# Editing a minibinder against phosphoglycerate mutase

The site considered here, on the 2,3-diphosphoglycerate-dependent phosphoglycerate mutase of Hyphomicrobiales, mixes greasy side chains with polar and charged ones. A 63-residue minibinder must displace water from this surface without stranding buried polar groups. All structures and binding outcomes below are computed, and none has been tested experimentally.

Target sequence: MRDVLLLIRHGQTDWNLEGRFQGAREVPINAVGREQARRNGRVLPSLLGEHDWQFVASPLGRAQETMRIILENAGRPDQPFVTHDPLKEVCFGAWEARTLKELREADPEAVATRKRDKWNYVPPEGESYAMLAERFGEWFKTRQGRHVIVAHGGITRVALHLLSGMPSASVPQFFIPHDRIIAILDGKALVI

Starting binder: MEKEIKSWSRRSLKKAEKELKKIFGGNVVPIRIDGYVVFYFKKPSSRSWILAAFKLLRERVDI

Co-folded model of the target and the binder:
């Protein structure tokens, strides 16, 4: 693949601020998240150039709202985008809505087990990052051309692993800013 | 089968870092994780900076 991939995390939600696992739960972006989306919208036109781009988002509401704000602030309020289910956040299952502190108090062995191998750990009724990488990778194999993706921290992490070579042991700890655009081109990554 | 996409070679990385620092100074920071690197822009200052980074990235630094 020779095309540019632009990855954007949805704006901050209150659960991000509170440290709660979100996964597949619908949590709206907050005021800070809307400003982060506006900033990314102001930056995006410089990256698009004169090329055609496919605009895609996770179907989760926080990603779709972030995309709408980005497009509005990029001077493209009427630009259509589509959603793709494989772009959903990693599912945290029974851990959703809880903080790490609450989980550590309730089940310290499960938290310790995940800490030792975040890449492969599967929360009850959830997914591992390895499973997320598989579904994102299968989706990405079907894609051609330039993409602007608005999705989640997990999706961005697995994309960095698969498409730019970030080691899987390091990926879960790499912080994905809400107010930056991650560009991946020919195995190289920039945070802009 | 998905093609393996490789990170920067050491030679290409050195050249990319040199060129990015020439344009952006201390605003571009390499974050190193073992043999992996990502370039982080601390403060985007202008459209011309973003375009220069994008062009450099897009054209591959294969000098």
């Amino acid at each position: 693949m020779r095309d540019v991939l632009l990855l954007i995390r949805h704006g901050q939600t209150d659960w991000n601020l509170e440290g709660r696992f979100q996964g597949a739960r619908e949590v709206p972006i907050n005021a800070v998240g809307r400003e982060q989306a506006r900033r990314n919208g102001r930056v995006l036109p410089s990256l698009l150039g004169e090329h055609d781009w496919q605009f895609v988002a996770s179907p989760l509401g926080r990603a779709q709202e972030t995309m709408r704000i980005i497009l509005e602030n990029a001077g493209r309020p009427d630009q259509p985008f589509v959603t793709h289910d494989p772009l959903k956040e990693v599912c945290f299952g029974a851990w959703e809505a809880r903080t790490l502190k609450e989980l550590r108090e309730a089940d310290p062995e499960a938290v310790a087990t995940r800490k030792r191998d975040k890449w492969n750990y599967v929360p009850p009724e959830g997914e591992s990052y390895a499973m997320l990488a598989e579904r994102f990778g299968e989706w990405f194999k079907t894609r051609q051309g330039r993409h602007v993706i608005v999705a989640h921290g997990g999706i961005t992490r697995v994309a960095l692993h698969l498409l730019s070579g970030m080691p899987s042991a390091s990926v879960p700890q790499f912080f994905i800013p809400h107010d930056r655009i991650i560009a991946i081109l020919d195995g190289k990554a920039l945070v802009i | 089968m998905e093609k393996e996409i490789k990170s920067w070679s050491r030679r290409s990385l050195k050249k990319a870092e040199k060129e990015l620092k020439k344009i952006f100074g201390g605003n571009v920071v390499p974050i190193r994780i073992d043999g992996y690197v990502v370039f982080y822009f601390k403060k985007p200052s202008s459209r011309s900076w973003i375009l220069a980074a994008f062009k450099l990235l897009r054209e591959r630094v294969d000098i």

The starting binder has no reliably modelled position on the target. Each candidate edits the working design, the best binder so far.

## 1. I50→L

I50, in the binder's second helix, has no defined target contacts. If I50→L is introduced, predicted binding stays about the same. Shifting the side chain's branch point leaves the placement unresolved, and the working design stands.

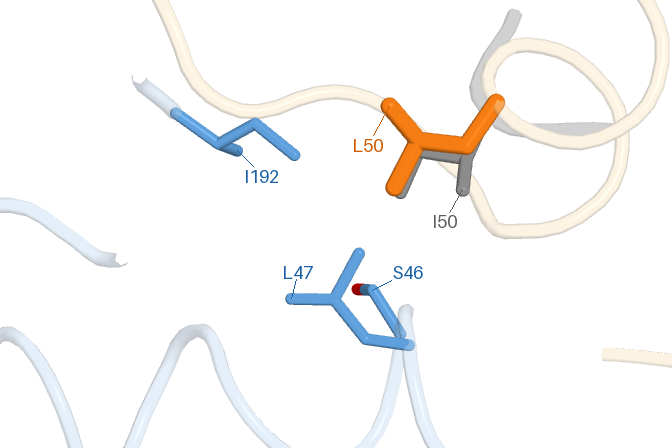
I50→L near target S46, L47 and I192, with the binders superposed; close-ups show old side chains gray, new ones orange and target residues blue. Only one of the repeated predictions is pictured each time, with dashes for its possible hydrogen bonds; some don't hold up in repeat predictions, and the text doesn't count them.

## 2. I5→N and F39→Y

I5 lies in the first helix and F39 in the second strand, neither with a known partner. Following I5→N and F39→Y, the complex shows impaired predicted binding. Both edits add polarity, but without a dependable pose neither can be blamed.

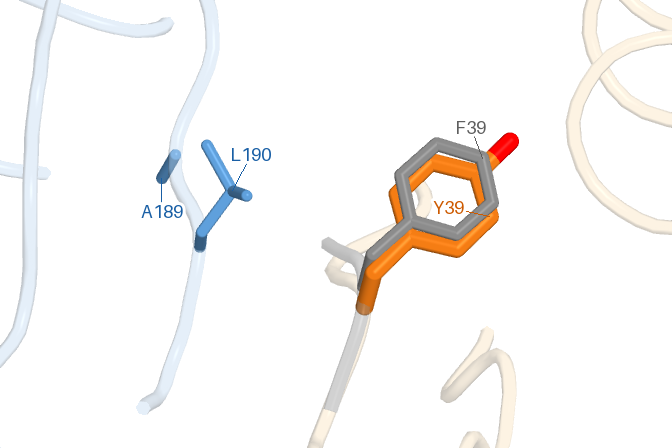
F39→Y beside target A189 and L190.

## 3. D34→V

D34 is a loop residue with no established contacts. If the binder undergoes D34→V, its complex is expected to form less readily. Placement remains uncertain; valine may suit the turn less well than aspartate.

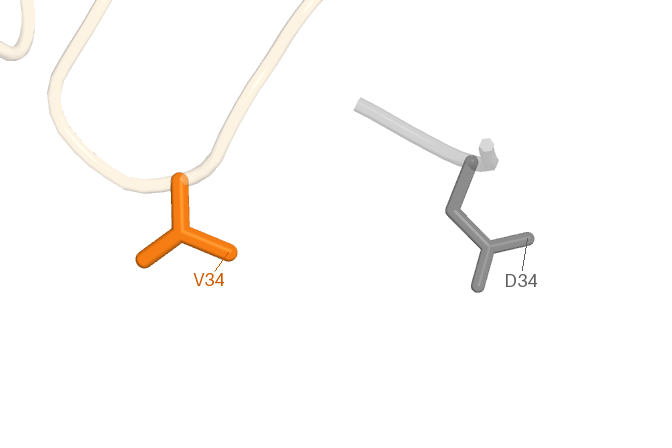
D34→V with the binders superposed and no target residue close enough to draw.

## 4. E2→D and K6→R

E2 and K6, in the first helix, have no assigned partners. The predicted effect of E2→D with K6→R is neutral for binding. Both preserve charge, neither settles the pose, and the pair is not kept.

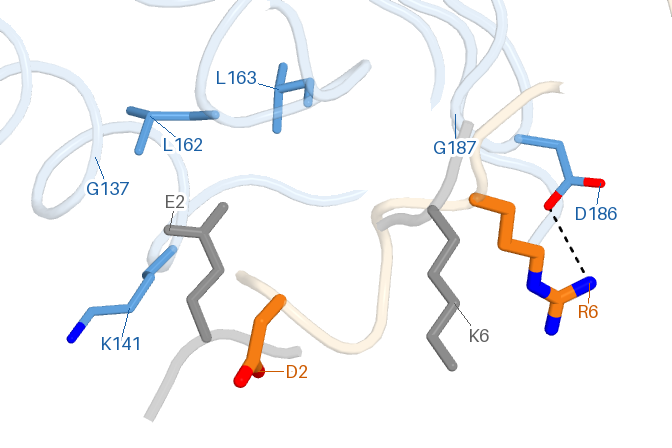
E2→D and K6→R with target residues including K141, L163 and D186.

## 5. Y36→I and L57→V

Y36, in the second strand, and L57, in the second helix, likewise lack defined contacts. For Y36→I with L57→V, predicted binding is lower. Both side chains shrink, but no credible interface emerges to explain the decline.

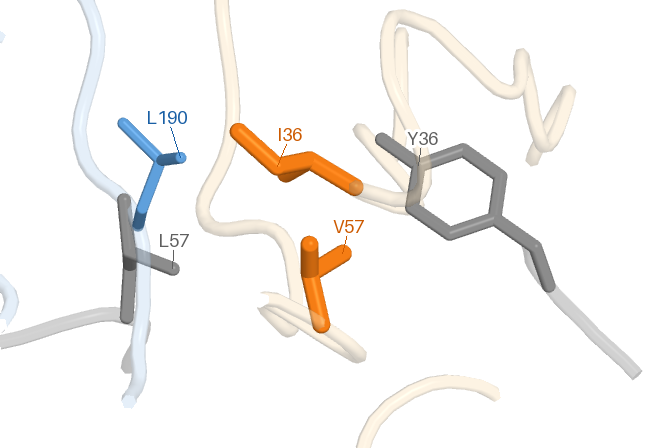
Y36→I and L57→V with target L190, the binders superposed.

## 6. F41→L and L57→S

F41 belongs to the second strand and, like L57, has no known partner yet. If F41→L and L57→S are introduced, binding is predicted to weaken. The pose stays undetermined, although lost hydrophobic surface is a plausible cause.

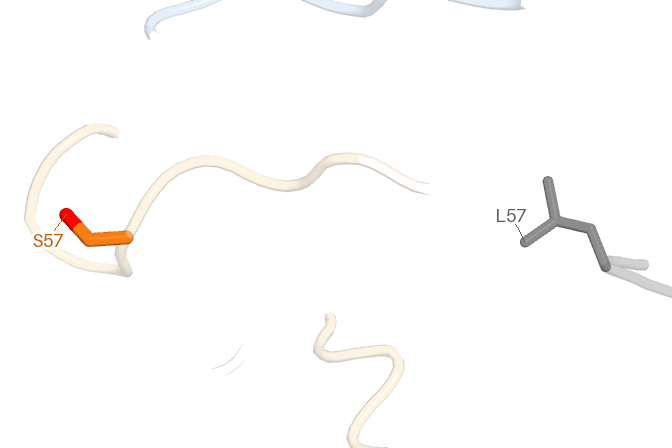
L57→S with the binders superposed and no target residue within drawing range.

## 7. Y36→N and R58→K

Neither Y36 nor R58, in the binder's tail, has assigned contacts. Following Y36→N and R58→K, modelled binding is impaired. The edits remove a ring and a guanidinium group, but no reliable pose shows which matters.

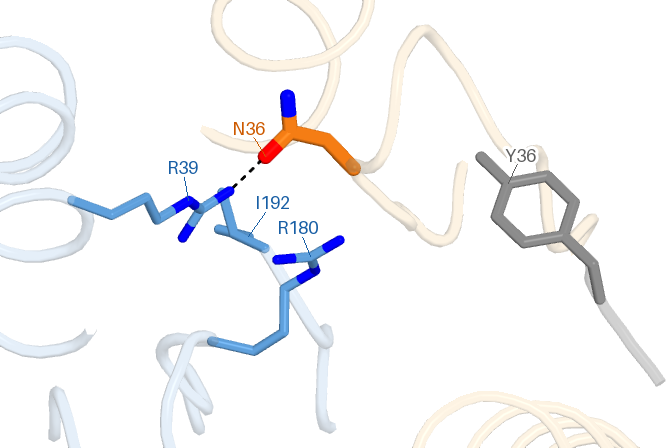
Y36→N near target R39, R180 and I192, the binders superposed.

## 8. Y36→I and R58→K

The same residues change, still without known partners. If the binder undergoes Y36→I and R58→K, the complex is expected to form less readily. Placement is again unresolved. Alongside K58, neither a polar nor an aliphatic replacement for Y36 helps, so the starting binder remains the working design.

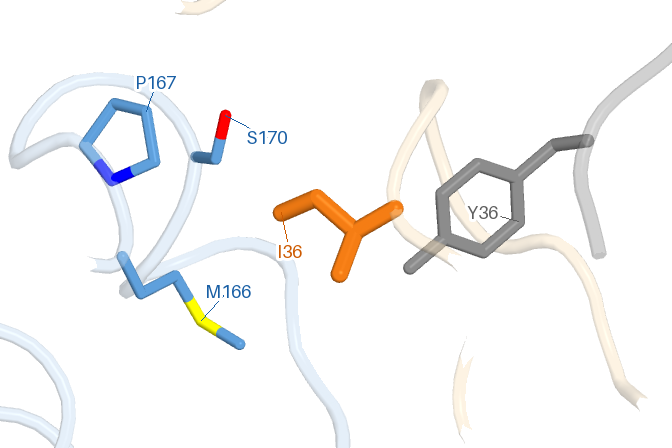
Y36→I near target M166, P167 and S170, the binders superposed.

## 9. W8→K and I33→V

W8, in the first helix, and I33, in the first strand, have no defined contacts. The predicted effect of W8→K with I33→V is favorable for binding, and both edits enter the working design. A credible pose appears, with V33 against target M166 and F174 and K8 making no persistent contact. Valine may fit that greasy patch better, or losing tryptophan may discourage a competing arrangement; the pairing cannot separate these explanations.

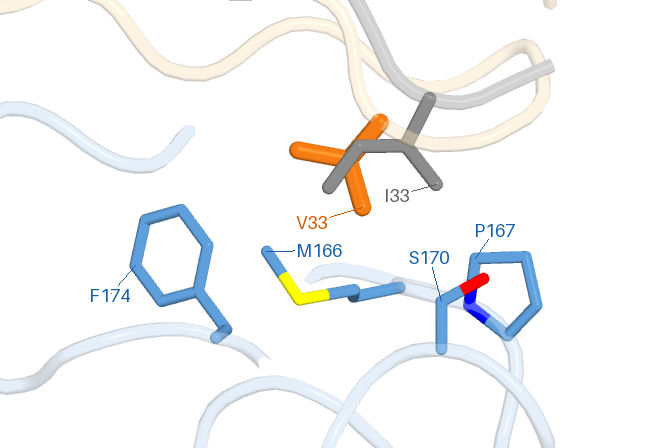
I33→V beside target M166, P167, S170 and F174.

## 10. Y40→L

Y40, in the second strand, rests against target V191. For Y40→L, predicted binding is far lower. The binder loses its defined placement, suggesting that the ring covers V191 or supports the strand in a way leucine cannot.

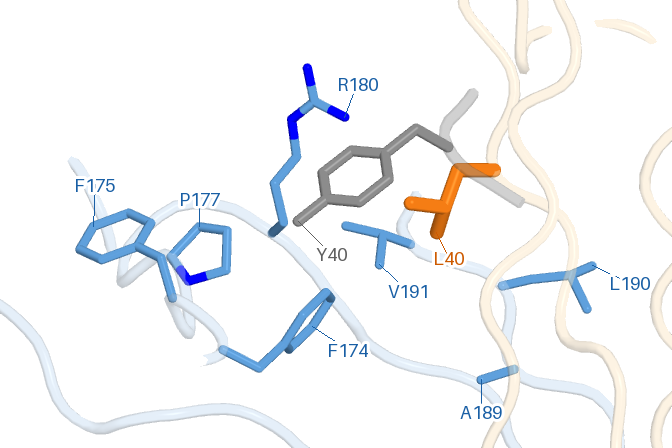
Y40→L overlaid on the working design's pose, near target F174, P177, R180 and V191.

## 11. L13→Y and L57→F

L13, in the first helix, and L57 both touch target K188. If L13→Y and L57→F are introduced, binding is expected to weaken. The pose becomes unreliable. Rings may crowd this lysine, though smaller residues at 57 also accompanied earlier declines, always with another edit.

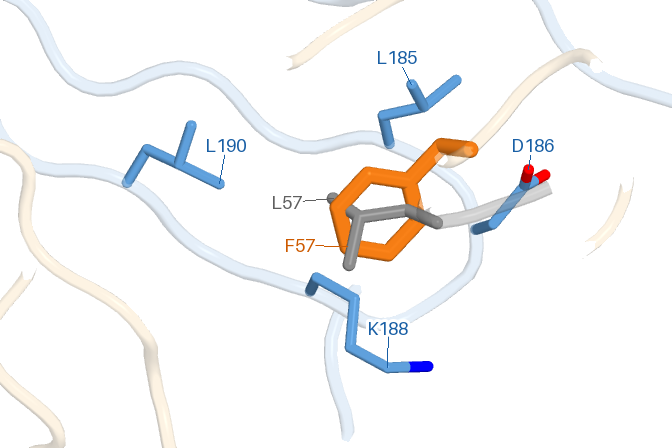
L57→F overlaid on the working design's pose, near target L185, D186, K188 and L190.

## 12. R47→Y

R47, in the second helix, touches target G49. Following R47→Y, the complex shows improved predicted binding, and the edit is carried forward. Y47 lies against target V4, L47, H51, W53 and R146, hydrogen bonds to R146, and forms a backbone hydrogen bond with target S46. A neutral ring with a polar tip probably suits this partly greasy pocket better than a positive charge near R146.

The wider interface shifts too. Binder Y36 gains contact with target P167, I50 reaches target L190, and the S45 backbone bonds to target S46. Binder S12 and A16 leave target K188, and Y36 loses its hydrogen bond to the target G187 backbone.

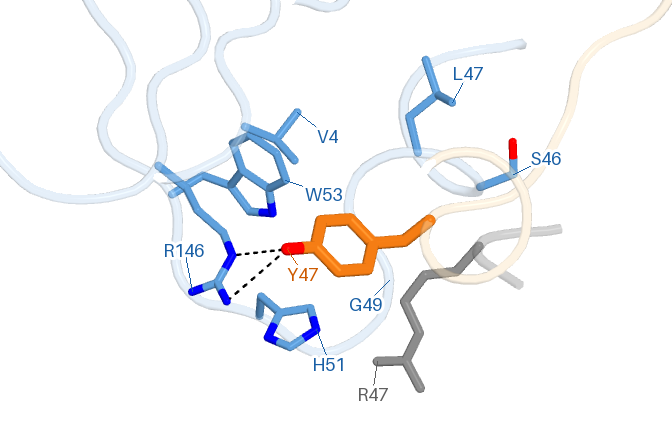
R47→Y among target V4, L47, H51, W53 and R146, the binders superposed.

## 13. Y36→V and F41→L

Y36 covers target S164 through P167 and hydrogen bonds to S164. F41 contacts target L190 and I192, and its backbone pairs with target V191. If the binder undergoes Y36→V and F41→L, the complex is predicted to form much less readily.

V36 retains only target M166, while L41 keeps V191 and I192 but loses L190. Binder D34 newly touches target P167, without making up the deficit. The smaller side chains probably leave both patches underfilled, though their separate costs are unknown.

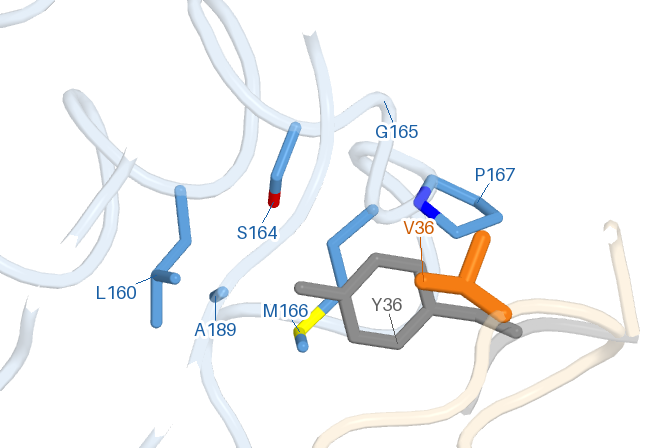
Y36→V beside target S164, G165, M166 and P167.

## 14. F39→Y

F39 forms a backbone hydrogen bond with target V191. The predicted effect of F39→Y is favorable for binding, and it joins the working design. Y39 keeps that bond, adds backbone pairing with target A189 and touches target L190. The hydroxyl has no identified target partner, so it may act indirectly by seating the strand better. Candidate 2 fared worse with this edit, but also carried I5→N and lacked the edits since adopted.

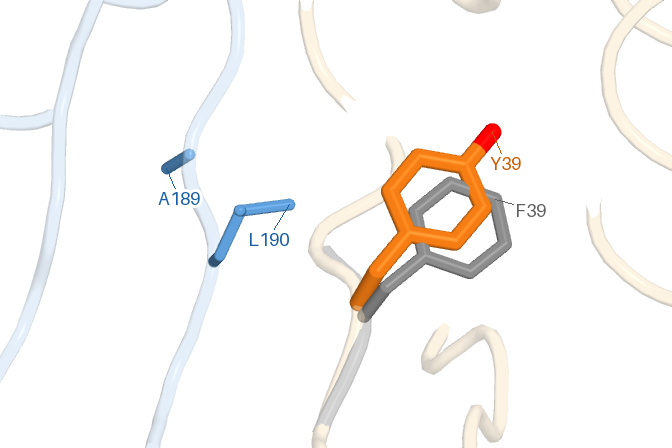
F39→Y next to target A189 and L190.

## 15. S45→Y

S45, in the loop before the second helix, hydrogen bonds through its backbone to target S46. For S45→Y, predicted binding is roughly steady. Y45 only grazes target S46, L47 and I192, and the hydrogen bond is no longer seen. The ring apparently finds little to bury, and the edit is not kept.

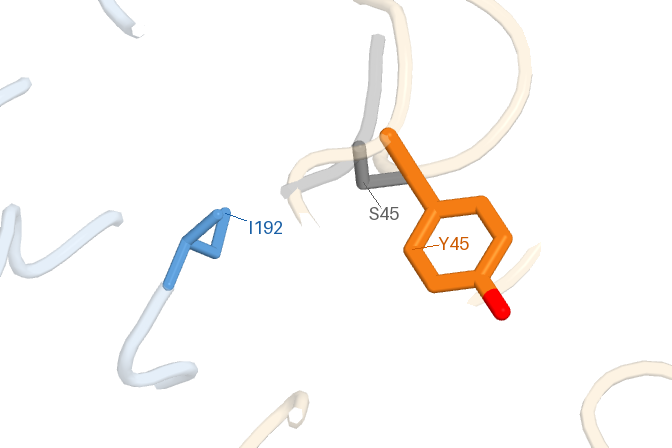
S45→Y near target I192.

## 16. K42→Y and L57→A

Loop residue K42 has no lasting target contact, while L57 leans on target K188. If K42→Y and L57→A are introduced, binding is expected to weaken sharply. No dependable pose survives. Leucine may have the right size and shape for the lysine's hydrocarbon stem, but Y42 could also be responsible.

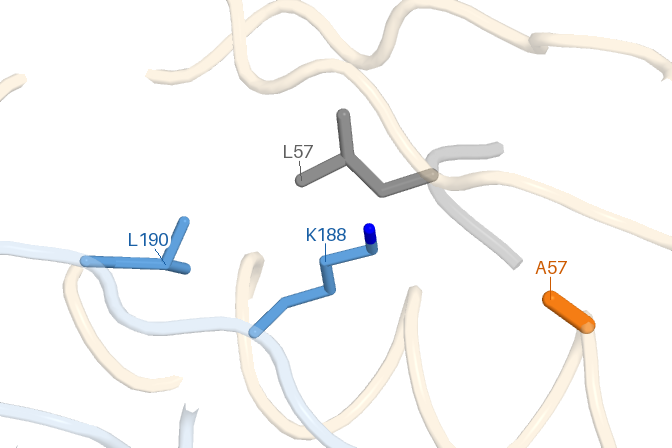
L57→A overlaid on the working design's pose, near target K188 and L190.

## 17. F54→A and I63→D

F54, in the second helix, contacts target A183, I184, L185, K188 and L190; terminal I63 has no persistent partner. Following F54→A and I63→D, predicted binding is severely impaired. A54 reaches only L185, binder V38 loses target L190, and D63 stays unengaged. Emptying this hydrophobic patch is the likelier cause, although neither edit is tested alone.

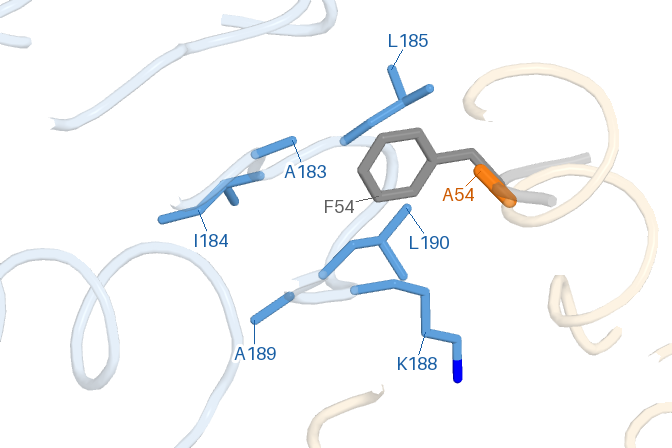
F54→A against target A183, I184, L185, K188, A189 and L190.

## The resulting design

Candidate 14 is the best overall, carrying W8→K, I33→V, F39→Y and R47→Y. Its interface is modelled with confidence, and its predicted binding far exceeds that of the starting binder.

Final binder: MEKEIKSKSRRSLKKAEKELKKIFGGNVVPIRVDGYVVYYFKKPSSYSWILAAFKLLRERVDI

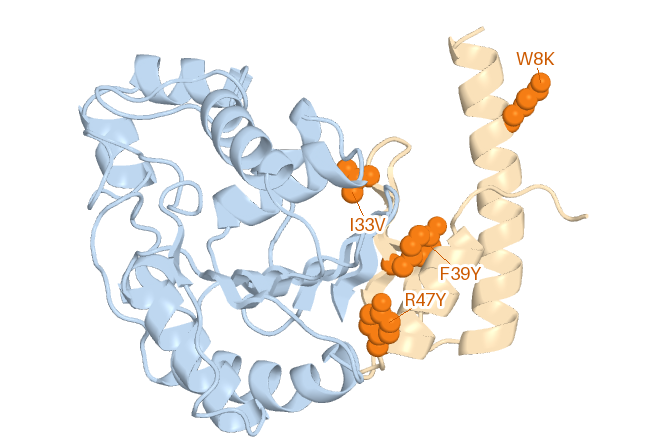
The final complex, with the target pale blue, the binder pale orange and side chains that differ from the start as orange spheres.

## What the target wants

The predictions favor a binder strand that pairs with the target's edge strand, with backbone hydrogen bonds from binder Y39 and F41 to target A189 and V191. Aromatic side chains suit this strand: Y36 over the target S164–P167 stretch, Y39 at target L190, Y40 at target V191 and F41 at target L190 and I192. Compact hydrophobic V33 and V38 meet target F174.

On the binder's second helix, the models favor tyrosine at 47 for the pocket bounded by target W53 and R146, and a large hydrophobic residue at 54 over target L185 and L190. Aliphatic I50 and L57 cover target L47 and K188 respectively, and binder R58 adds a salt bridge to target D186.

The predictions argue against replacing Y40 with leucine and, on evidence from paired edits only, against shrinking 36, 41 or 54 or resizing 57. Extra bulk at 45 brings no expected gain.